# Side-chain substitutions in a minibinder for a DeoR family regulator

The target is a DeoR family transcriptional regulator, or possibly one domain of it, and the binder is an 80-residue helical miniprotein.

Target sequence: MELNERQIKAVLYVKERGKITNKEYQEINNTTKKTASRDLSVLVEKEILKQIGETGKGTHYVLIKREPIGDKGDKKET

Starting binder: SMELKRLAKRLDTLIALAENAINRVKDKKGIAVLKNILSNAKEVRAEAKAGKVAPEDLDDYRNFVSIQTKKIAAIEKADQ

The target's site is a polar loop, Asn30 to Thr32, with helical residues around it: Arg6, Lys9, Glu27, Ile28, Asn29, Lys33, Lys34 and Arg38. Binder helices 2 and 3 face it.

All structures and binding effects here come from computation, not experiment. Each mutant is made from, and compared with, the best design so far. Substitutions are always in the binder.

1. What do Ile37 to His and Gln68 to Tyr do? Prediction: binding is greatly reduced. Both original side chains, on helices 2 and 3 respectively, rest against target Asn30. Two rings may crowd that residue, but the mutant has no reliable modelled pose to check.

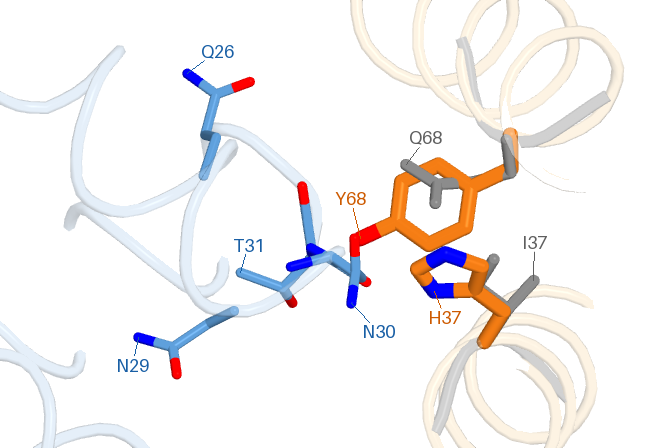
Ile37 to His and Gln68 to Tyr, overlaid on the earlier pose near target Asn29, Asn30 and Thr31, with old side chains gray, new ones orange and target residues blue. Here and below, any dashes link polar atoms that lie close in one sampled model; only those that persist from model to model count as bonds in the text.

2. How about Asn40 to Leu with Glu47 to Gly, both on helix 2? Prediction: the mutant binds far more weakly. Asn40 hydrogen-bonds to the backbone of target Asn29 and Asn30, which leucine's side chain cannot do. Glu47 has no lasting contact at this stage. The mutant's placement is uncertain.

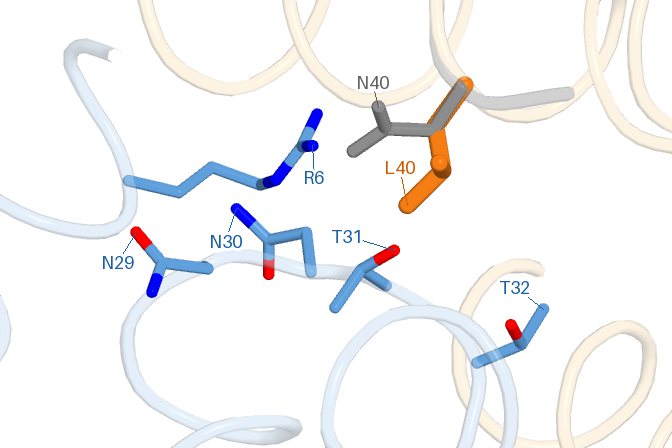
Asn40 to Leu, overlaid on the earlier pose near target Arg6, Asn29 and Asn30.

3. What follows from Ile37 to Tyr and Asn40 to Ser? Prediction: this pair is far inferior by the score. No dependable pose emerges. Serine may be too short to reach the target backbone, and tyrosine too bulky beside target Asn30.

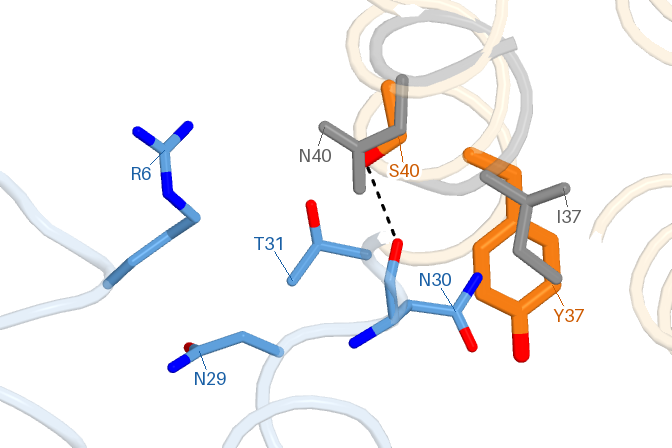
Ile37 to Tyr and Asn40 to Ser, with target Arg6, Asn29 and Asn30.

4. What if Ile37 goes to Asn and Lys71 to Ser? Prediction: binding is much less likely, by the model. From helix 3, Lys71 hydrogen-bonds to target Asn30 and the backbone of target Glu27. Serine probably lacks that reach, while asparagine gives up isoleucine's nonpolar surface. The docking becomes unreliable.

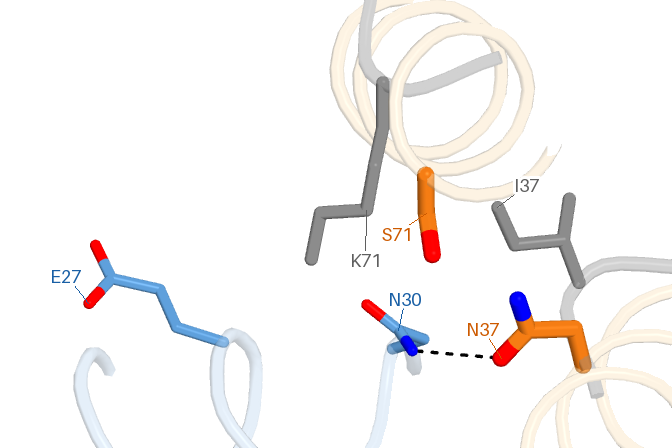
Ile37 to Asn and Lys71 to Ser, with target Glu27 and Asn30.

5. How does Asn40 to Thr fare with Gln68 to Tyr? Prediction: binding is sharply reduced, with no trustworthy pose. Threonine is polar but lacks the amide that meets the target backbone. Tyrosine may again fit poorly at target Asn30.

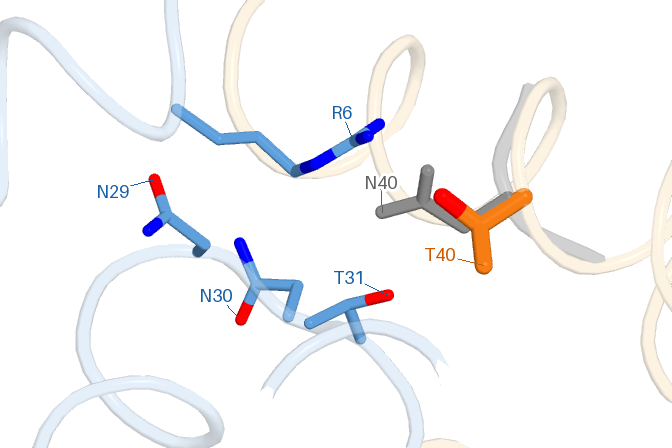
Asn40 to Thr, overlaid on the earlier pose near target Asn29, Asn30 and Thr31.

6. What about Asp60 to Gln and Phe64 to Leu, on helix 3? Prediction: the mutant binds much more weakly. Asp60 lies against target Lys33, and Phe64 covers target Thr31 and Thr32. Losing a negative charge and a broad ring could each matter, though the model cannot place this mutant with confidence.

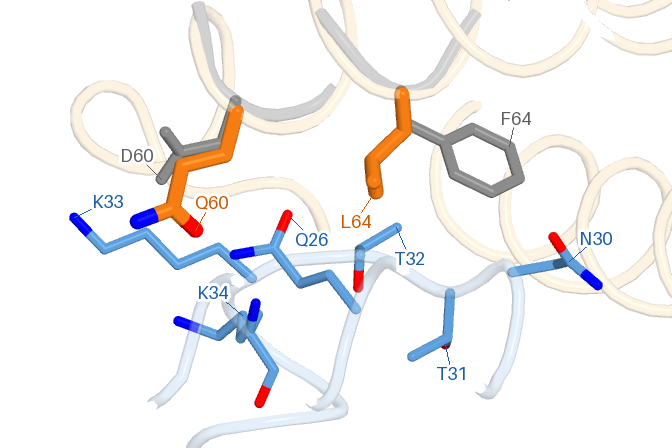
Asp60 to Gln and Phe64 to Leu, overlaid on the earlier pose near target Thr31, Thr32 and Lys33.

7. What is the effect of Asp60 to Ser and Tyr61 to Gln? Prediction: by the score, the result is far inferior. Tyr61, also on helix 3, only grazes target Lys34, so removing the acid near the target's lysines is a plausible cause. The pose is too uncertain to tell.

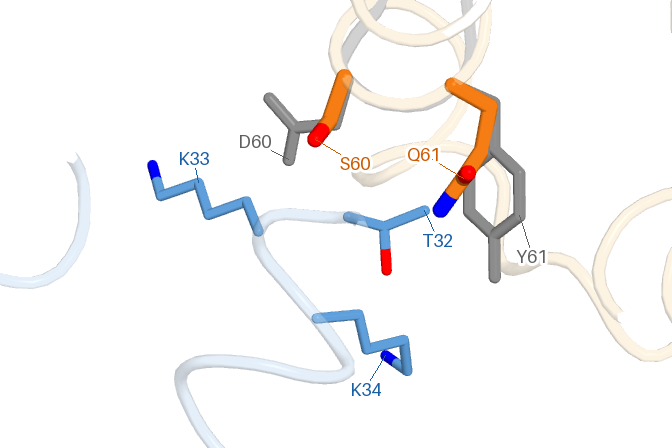
Asp60 to Ser and Tyr61 to Gln, overlaid on the earlier pose near target Thr32, Lys33 and Lys34.

8. How do Asn40 to Phe and Gln68 to Arg compare? Prediction: binding drops steeply, and no convincing pose remains. Phenylalanine cannot replace Asn40's hydrogen bonds, and arginine brings positive charge to an already basic site.

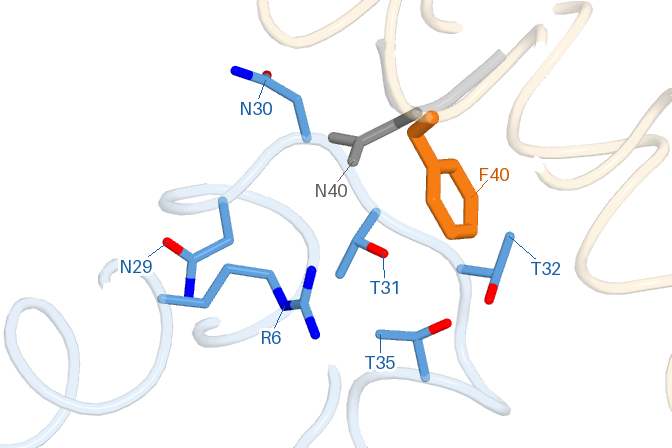
Asn40 to Phe, overlaid on the earlier pose near target Arg6, Asn29 and Asn30.

9. What comes of Asp60 to Gly and Gln68 to Asp? Prediction: the mutant is far less likely to bind, by the model. Its position is unresolved. Glycine leaves no side chain to meet target Lys33 and can loosen a helix, while aspartate may fall short of target Asn30.

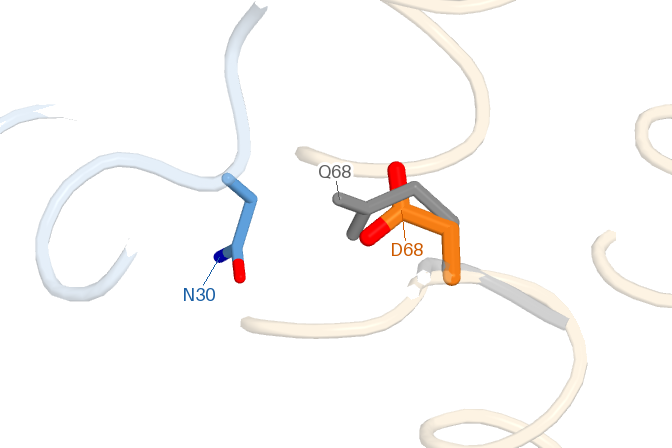
Gln68 to Asp, overlaid on the earlier pose near target Asn30.

10. What happens with Asn36 to Glu and Phe64 to Ile? Prediction: binding is much weaker, without a credible pose. Asn36, on helix 2, hydrogen-bonds to target Asn30. Glutamate can accept such bonds but not donate them, and isoleucine probably covers the target's threonines less well than a ring.

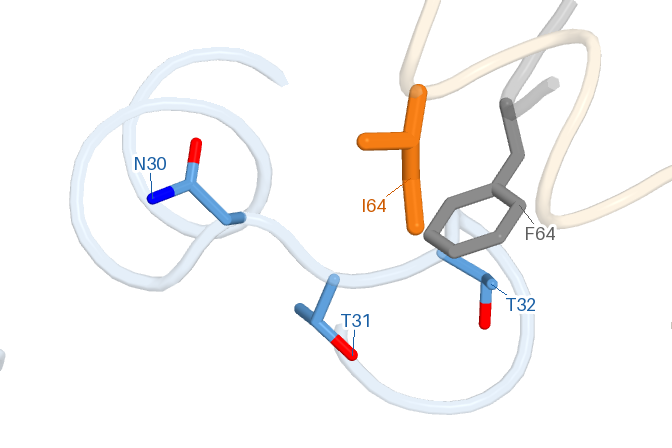
Phe64 to Ile, with target Asn30, Thr31 and Thr32.

11. And Ile37 to His with Phe64 to Ser? Prediction: binding is greatly reduced. Two nonpolar contacts with the target loop are exchanged for polar groups. That may explain the result, but no firm pose is available to confirm it.

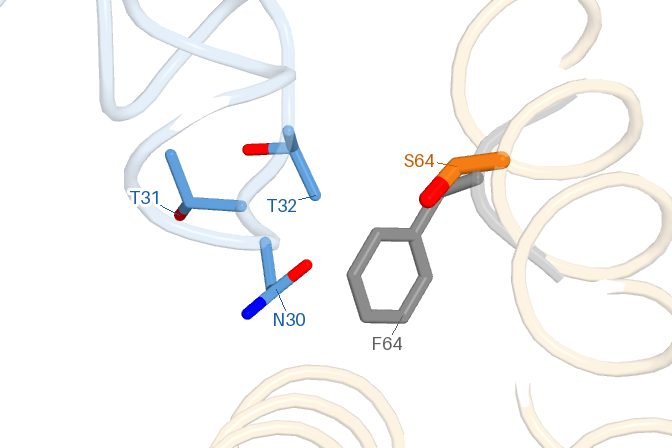
Phe64 to Ser, overlaid on the earlier pose near target Asn30, Thr31 and Thr32.

12. What do Val33 to Thr and Gln68 to Met do? Prediction: the mutant binds more tightly. On helix 2, threonine merely brushes target Asn30, as valine did. Methionine keeps glutamine's contact with that residue, and its flexible, unbranched chain may fit more snugly. Binder Asp60 gains a hydrogen bond to the backbone of target Lys34, while binder Lys71 loses its bond to target Glu27. Neither substitution can be credited alone, and both carry forward.

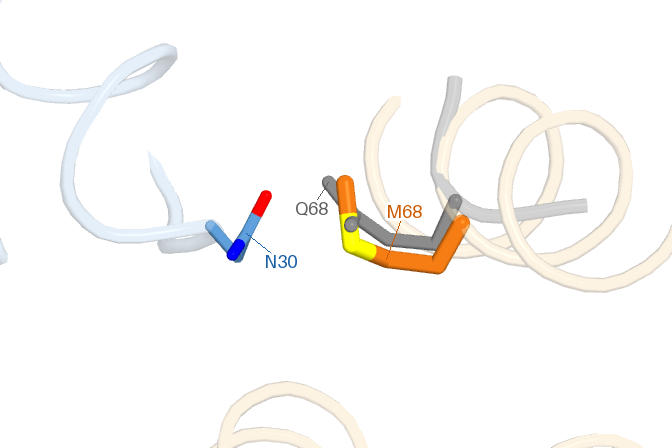
Gln68 to Met, with target Asn30.

13. How about Asn36 to Gln and Ala46 to Gly? Prediction: binding is greatly improved. Gln36 keeps the hydrogen bond to target Asn30 and now also lies against target Asn29, bonding to its side chain and backbone. Binder Asp60 and Tyr61 settle against target Thr32. Position 46, on helix 2, has no persistent contact before or after, so the longer amide is the likelier cause, though it is not tested alone. This becomes the best design so far.

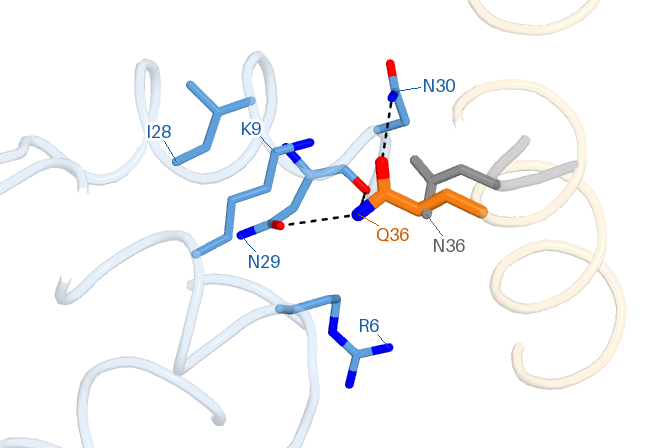
Asn36 to Gln, with target Lys9, Ile28, Asn29 and Asn30.

14. What if Thr33 goes to Tyr and Gln36 to Arg? Prediction: the mutant is far inferior by the score. Tyr33 gains packing and a hydrogen bond with target Asn30. Arg36, however, gives up glutamine's bonds and sits near target Lys9, where like charges probably repel. Binder Asp57 also loses its packing against target Lys34, and binder Asp60 loses contacts with target Thr32 and the Lys33 backbone.

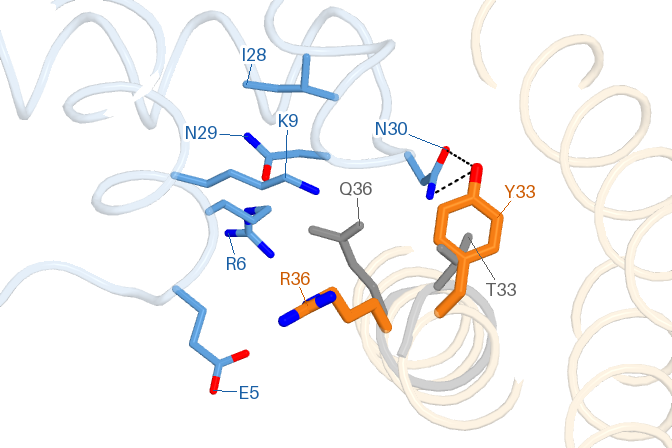
Thr33 to Tyr and Gln36 to Arg, with target Lys9, Asn29 and Asn30.

15. What follows from Asp12 to Ser and Ser66 to Thr? Prediction: binding is essentially unchanged. These positions, on helices 1 and 3, make no sustained target contact with either side chain. The substitutions are not kept.

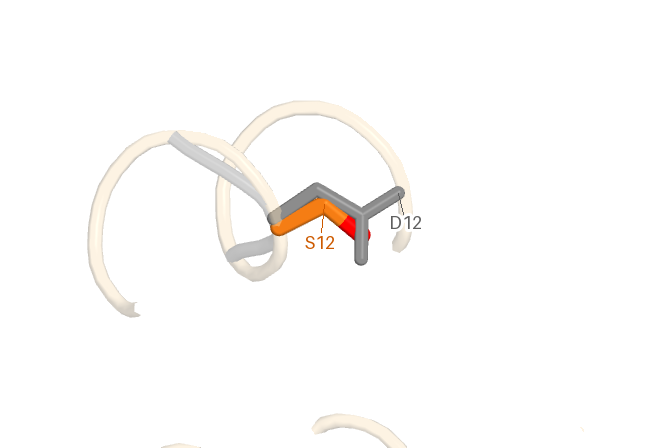
Asp12 to Ser, with no target residue near enough to draw.

16. How does Gln36 to Arg fare with Lys71 to Gln? Prediction: the mutant binds far more weakly. Both new residues hydrogen-bond to target Asn30, but Arg36 again loses target Asn29 and approaches target Lys9, and Gln71 lacks lysine's packing against target Asn30. Binder Asn40 gains contact with target Thr31, while binder Asp60 and Tyr61 come away from target Thr32. Charge repulsion is the suspect shared with mutant 14.

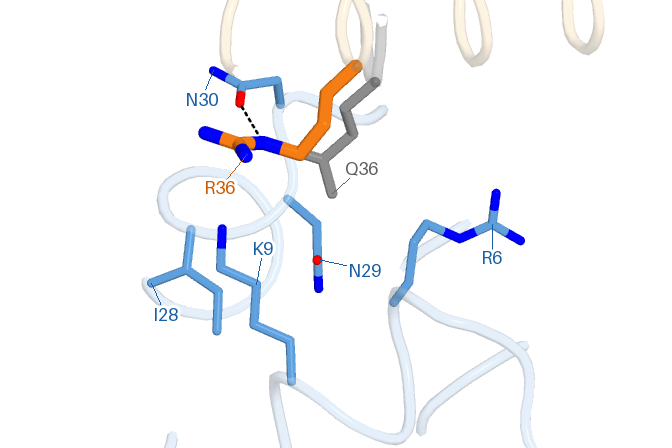
Gln36 to Arg, with target Lys9, Asn29 and Asn30.

The best design overall is mutant 13, which carries Val33 to Thr, Asn36 to Gln, Ala46 to Gly and Gln68 to Met. Its interface is modelled with confidence, and it is predicted to bind far more tightly than the start.

Final binder: SMELKRLAKRLDTLIALAENAINRVKDKKGIATLKQILSNAKEVRGEAKAGKVAPEDLDDYRNFVSIMTKKIAAIEKADQ

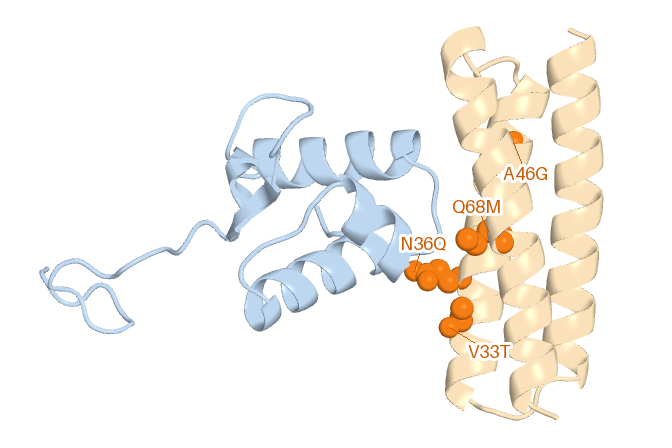
The final complex, with the target pale blue, the binder pale orange and side chains that differ from the start as orange spheres.

So what does this target want? The predictions favor surrounding target Asn29 and Asn30 with neutral amides at binder Gln36 and Asn40, nonpolar packing from Ile37 and Met68, and the long reach of Lys71. They favor aromatic rings at binder Phe64, over target Thr31 and Thr32, and Tyr61, against target Thr32 and Lys34.

Acids meet the basic rim. In the final model, binder Glu43 pairs with target Arg6, Glu47 with target Arg38 and Asp57 with target Lys34, while binder Asp60 bonds to the backbone of target Lys33 and Lys34.

Because substitutions come in pairs, the cautions are inferences. The predictions argue against arginine at binder position 36, rings or polar groups at 37, and tyrosine or charged residues at 68. They also disfavor replacing binder Asn40, neutralizing Asp60, shrinking Phe64 or shortening Lys71.